Researcher: Which surface does this nanobody cover on its target, a DNA transformation protein from Alphaproteobacteria? Here are the sequences.

Target: MSISDADIAFAKELFAPLGGVTHRKMFGGICLYRDGDIFALVSSEGQIYLKALGNVASTMADDGSSQFHNMPYWSLPDSALDDPEAACDLARISMASLS

Starting nanobody: QVQLQESGGGLVQAGGSLRLSCTTSGLISSIAIVSWFRQAPGEEREFVGAISLKIGSTDYADSVKGRFTISRDNAKNTFYLQMNSLKTEDTAVYYCAASGDDFARYSGEYYYWGQGTQVTVSS

Modeller: It covers a largely hydrophobic patch, with Met26, Cys31, Ile38, Leu41 and Tyr73 on strands, Phe27, Phe68, His69 and Met71 in loops, and a charged residue, Arg24. Numbering runs sequentially along each chain, without an antibody scheme. All structures and effects on binding here are computed, not measured. The best design so far is the parent for each new one.

Researcher: What does A50G do in CDR2?

Modeller: The predicted effect is strongly negative. The binder's Ala50 rests against the target's Phe27, and with glycine there is no reliable pose. Losing the methyl group probably removes support for that ring and may loosen the backbone.

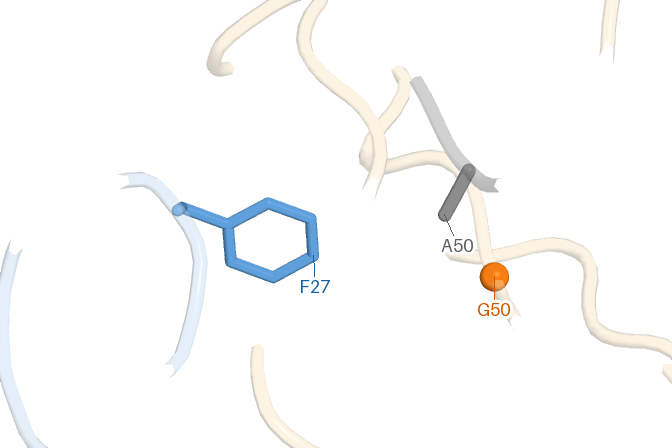
A50G beside Phe27, with the old side chain gray, the new one orange and target residues blue. The close-ups each come from a single predicted structure, whose polar contacts are dashed; a bond that most other predictions lack is treated as absent in the text.

Researcher: And F103P+Y106S in CDR3?

Modeller: That ranks far lower, with no dependable complex. The binder's Phe103 lies against the target's Met26, Phe27, Cys31, Ile38, Leu41, Met71 and Tyr73, while Tyr106 hydrogen-bonds to the target's Arg24. Both replacements are much smaller, and their effects can't be separated.

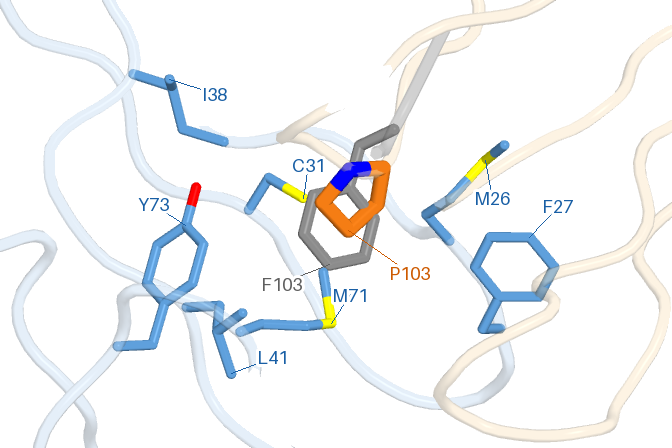
F103P among target residues including Met26, Phe27, Ile38 and Tyr73.

Researcher: How does I51F+D102F fare?

Modeller: The calculation strongly disfavors it. In the parent, Ile51 only grazes the target's Phe27, and Asp102 sits against the target's Met71. The added rings may be too bulky, but no trustworthy pose shows whether either clashes.

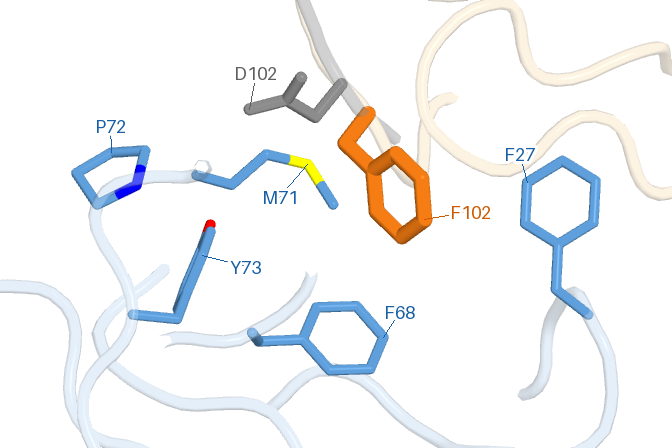
D102F near the target's Phe27, Phe68 and Met71.

Researcher: What about S52P+I55A?

Modeller: It is much less likely to bind, by the model, and its placement is uncertain. The binder's Ser52 touches the target's Phe27, and Ile55 spans Phe27, Phe68, His69 and Met71. Alanine would cover less of that surface, and proline could distort CDR2.

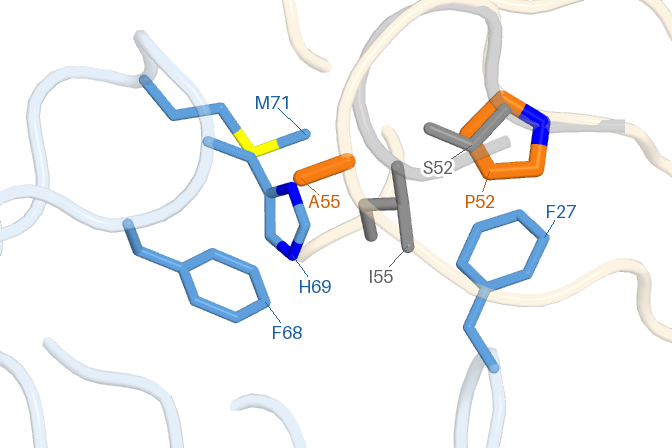
S52P+I55A laid onto the parent's pose, with the target's Phe27, Phe68, His69 and Met71.

Researcher: What happens with Y106R?

Modeller: It ranks higher and becomes the parent. The binder's Tyr106 lay against the target's Arg24 and hydrogen-bonded to it, whereas arginine brings a like charge close by. The binder's Glu109 also loses its salt bridge to Arg24, and its Arg105 leaves the target's Met26. These changes look unfavorable, so the contacts don't explain the gain.

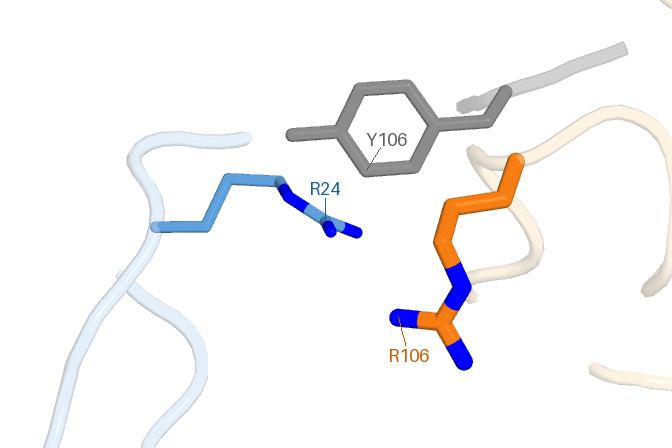
Y106R next to the target's Arg24.

Researcher: How about A50G+R105I?

Modeller: The predicted effect is large and negative, with no credible pose. The binder's Arg105 now rests on the target's Arg24, so isoleucine would remove a like-charge pairing. But A50G was already very damaging alone in the starting design, which leaves isoleucine's effect unknown.

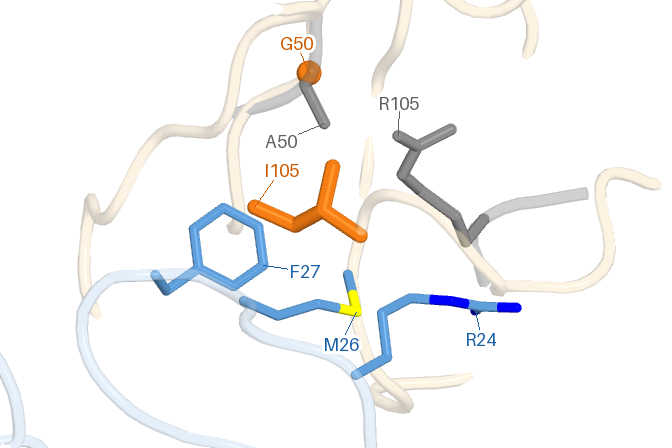
A50G+R105I laid onto the parent's pose, with the target's Arg24, Met26 and Phe27.

Researcher: What does I33S do in CDR1?

Modeller: This design ranks far lower and can't be placed with confidence. The binder's Ile33 leans on the target's Phe27. A small, polar serine presumably leaves that ring without enough nonpolar cover.

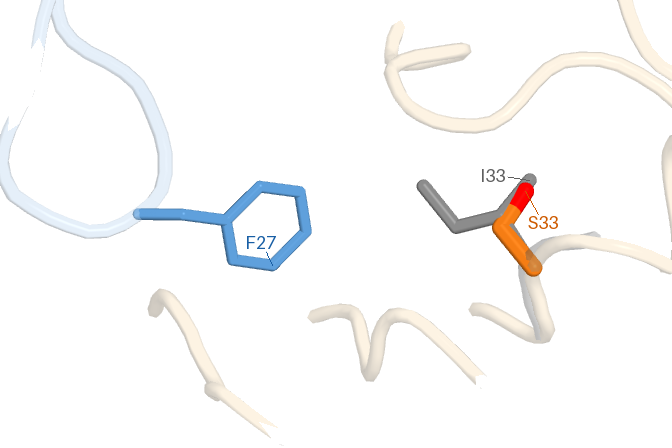
I33S laid onto the parent's pose beside the target's Phe27.

Researcher: And T58I+D59L?

Modeller: The pair is heavily disfavored by the calculation, with no reliable complex. The binder's Thr58 just brushes the target's Phe27, while Asp59 touches Met26 and Phe27 and hydrogen-bonds to the Phe27 backbone. Leucine's side chain cannot make that bond, though either edit could be responsible.

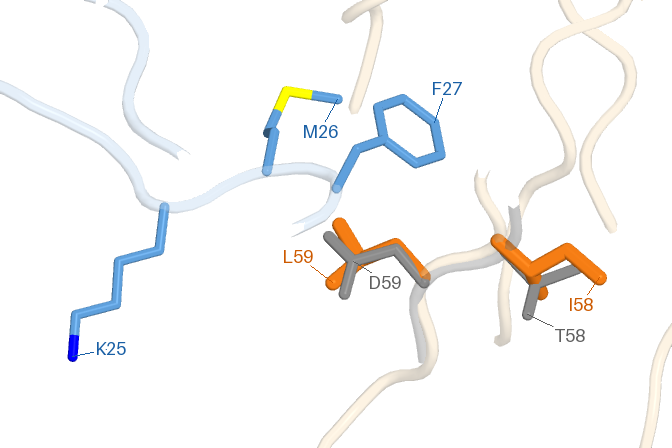
T58I+D59L laid onto the parent's pose, with the target's Lys25, Met26 and Phe27.

Researcher: What comes of D102S+F103L?

Modeller: By the model, binding is far less likely, and the pose is unresolved. Serine shortens the side chain against the target's Met71. Leucine stays hydrophobic but may fill the space around Phe103 less well than a flat ring does.

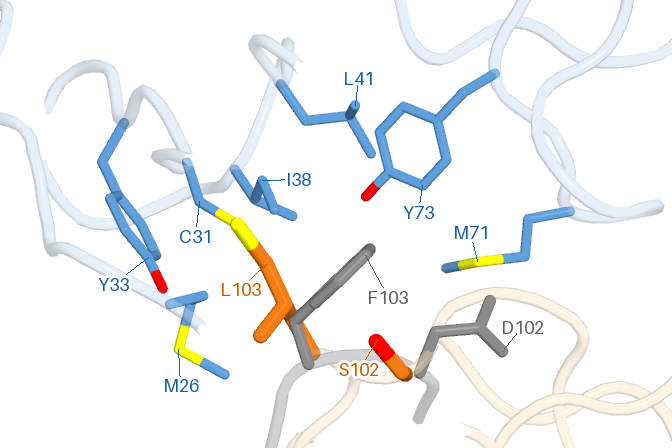
D102S+F103L with target residues including Met26, Ile38, Leu41 and Met71.

Researcher: How does I51V+D102M compare?

Modeller: It ranks much lower. Val51 skims the target's Phe27 as isoleucine did, and Met102 reaches Phe27 as well as Met71. The binder's Arg105 regains the target's Met26, but Ile55 loses Phe68 and Met71, and Phe103 loses Phe27. The new contacts seem to come at the expense of established packing.

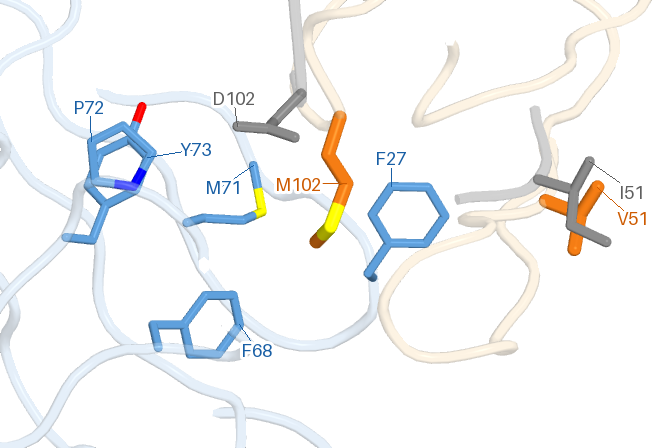
I51V+D102M near the target's Phe27, Phe68 and Met71.

Researcher: What about K54Q?

Modeller: Its predicted effect is negative. The binder's Lys54 touches only the target's Met71, while glutamine adds His69 and Asn70, including a hydrogen bond to the Asn70 backbone. The extra contacts bring no predicted benefit, and they don't account for the decline.

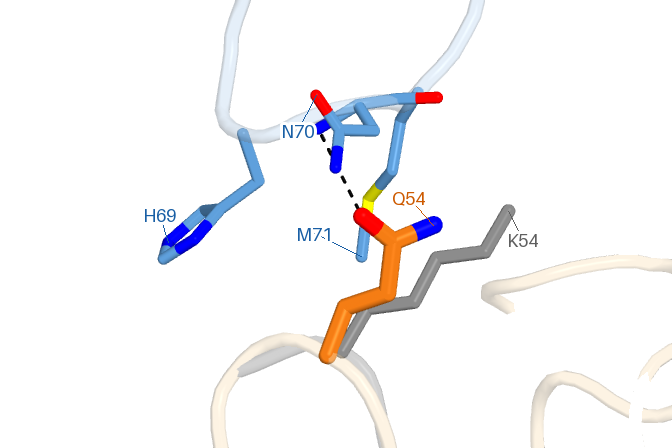
K54Q beside the target's His69, Asn70 and Met71.

Researcher: And S57T?

Modeller: The calculation disfavors it by a wide margin. Serine and threonine both make only glancing contact with the target's Phe27, and the binder's Arg105 picks up the target's Met26. Nothing in these contacts explains so large a drop.

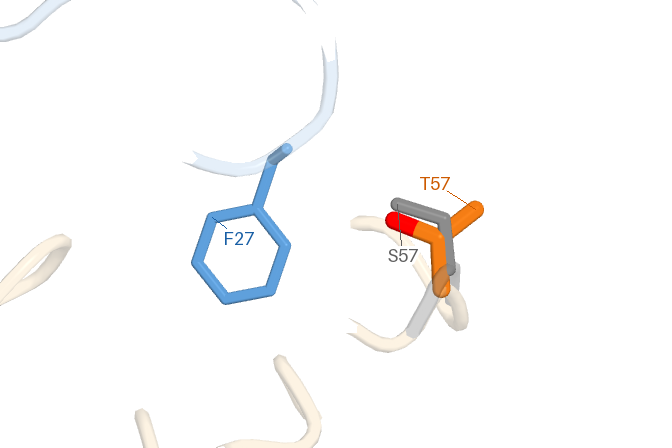
S57T near the target's Phe27.

Researcher: What does S52V+F103Y do?

Modeller: It ranks far lower, and the binder shifts. Position 52 moves from the target's Phe27 to Met71, and Tyr103 keeps only Met26, Cys31 and Ile38. The binder's Ile33 and Ile55 lose Phe27, and Lys54 loses Met71. New contacts with the target's Leu53, Asn70 and Pro72 apparently don't compensate. Either valine's bulk or tyrosine's hydroxyl could drive the shift.

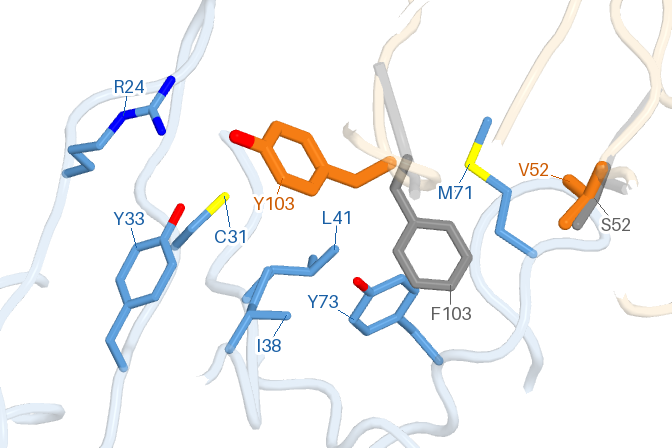
S52V+F103Y with the old binder laid onto the new pose, near target residues including Cys31, Ile38 and Met71.

Researcher: How does D102Y+F103M fare?

Modeller: That design is much less likely to bind, by the model, and yields no convincing pose. Tyrosine adds bulk where Asp102 met the target's Met71, and flexible methionine replaces the rigid ring of Phe103. Either might upset the fit of CDR3.

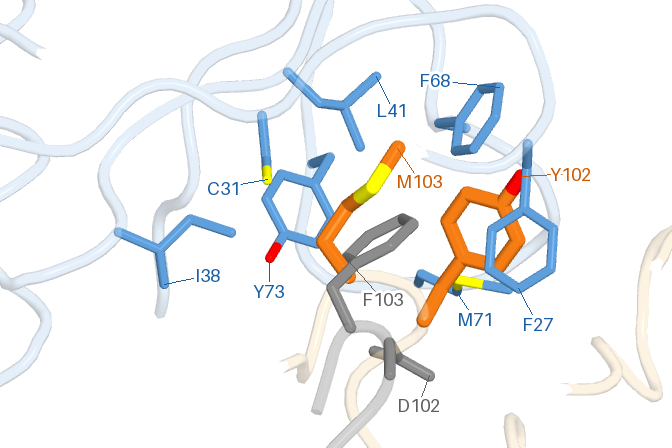
D102Y+F103M with target residues including Phe27, Ile38, Met71 and Tyr73.

Researcher: And I55D+F103W?

Modeller: A strongly negative effect is predicted, with no dependable placement. Aspartate would put a charge where Ile55 meets the target's Phe27, Phe68 and Met71, and tryptophan may be too large for the space Phe103 occupies. The pair can't tell us which matters more.

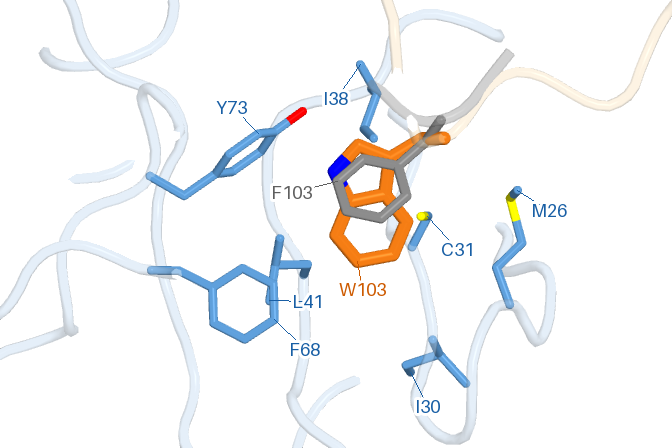
F103W laid onto the parent's pose, with target residues including Met26, Cys31, Ile38 and Leu41.

Researcher: What does F103G do alone?

Modeller: It ranks far lower, with no reliable complex. Glycine removes the entire side chain that bridged the target's strands and its Phe27 and Met71 loops. This single edit supports reading Phe103 as a hydrophobic anchor.

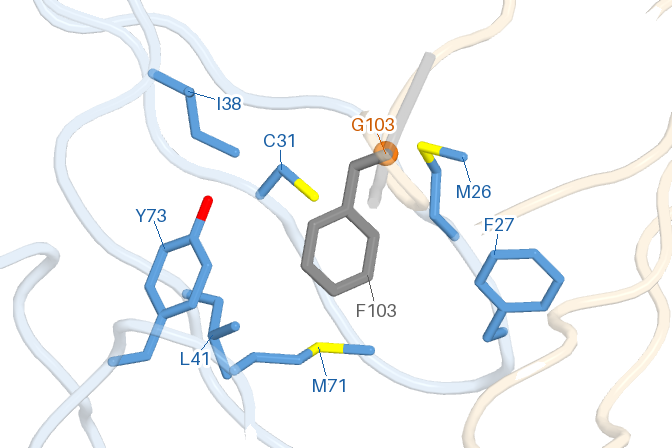
F103G laid onto the parent's pose, with target residues including Met26, Phe27, Ile38 and Tyr73.

Researcher: What about S57T+R105Y?

Modeller: The calculation favors it, and it becomes the parent. Tyr105 lies against the target's Arg24 and Tyr33, replacing a like-charge pairing with a neutral ring suited to both neighbors. Thr57 still only grazes the target's Phe27, and the binder's Asp59 loses its hydrogen bond to that residue's backbone. Since S57T alone ranked far lower, R105Y is the likely source of the gain, though it never appears alone.

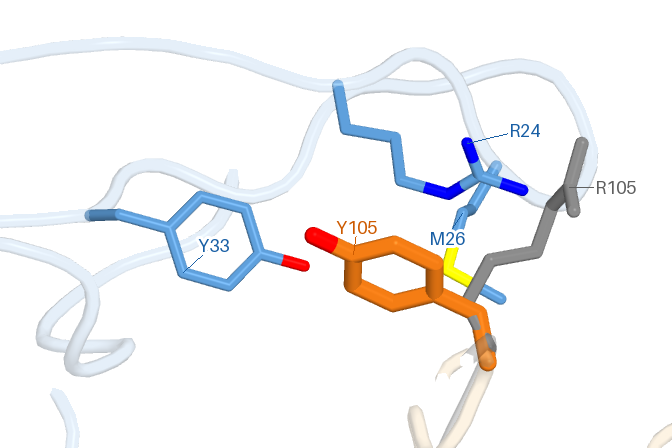
R105Y with the target's Arg24, Met26 and Tyr33.

Researcher: And T57M+F103L?

Modeller: Binding becomes far less likely, by the model. Met57 makes fuller contact with the target's Phe27, but Leu103 no longer reaches the target's Met26 or Leu41. Poorer filling of that site is a plausible cause, although methionine may contribute.

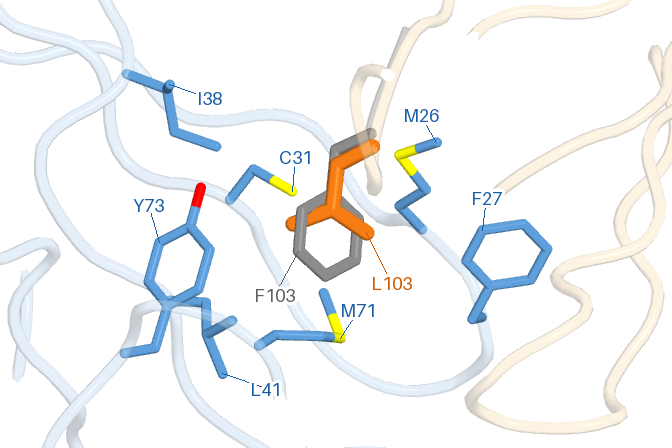
F103L among target residues including Met26, Phe27, Leu41 and Tyr73.

Researcher: Which design is best overall?

Modeller: The one carrying S57T+R105Y+Y106R. It ranks far higher than the start, and its interface is predicted with confidence.

Final nanobody: QVQLQESGGGLVQAGGSLRLSCTTSGLISSIAIVSWFRQAPGEEREFVGAISLKIGTTDYADSVKGRFTISRDNAKNTFYLQMNSLKTEDTAVYYCAASGDDFAYRSGEYYYWGQGTQVTVSS

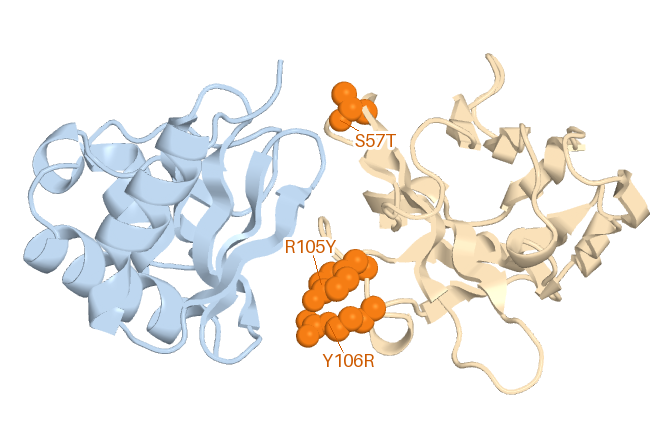
The whole final complex, with the target pale blue, the binder pale orange and side chains that differ from the start as orange spheres.

Researcher: So what does this target want from a binder?

Modeller: The predictions favor phenylalanine at binder position 103, filling the hydrophobic site between the target's Met26, Cys31, Ile38, Leu41, Met71 and Tyr73. They also favor close cover of the target's Phe27, with nonpolar Ile33 and Ala50 best supported by single edits. The binder's Ser52, Ile55, Asp59 and Asp102 look worth keeping, though they changed only in pairs, and lysine is preferred to glutamine at 54. Near the target's Arg24 and Tyr33, they favor tyrosine at binder position 105, alongside an arginine at 106 whose benefit is unexplained. They argue against shrinking the side chains at 33 and 50, replacing Phe103, or trading the packing around the target's Phe27 for new contacts elsewhere.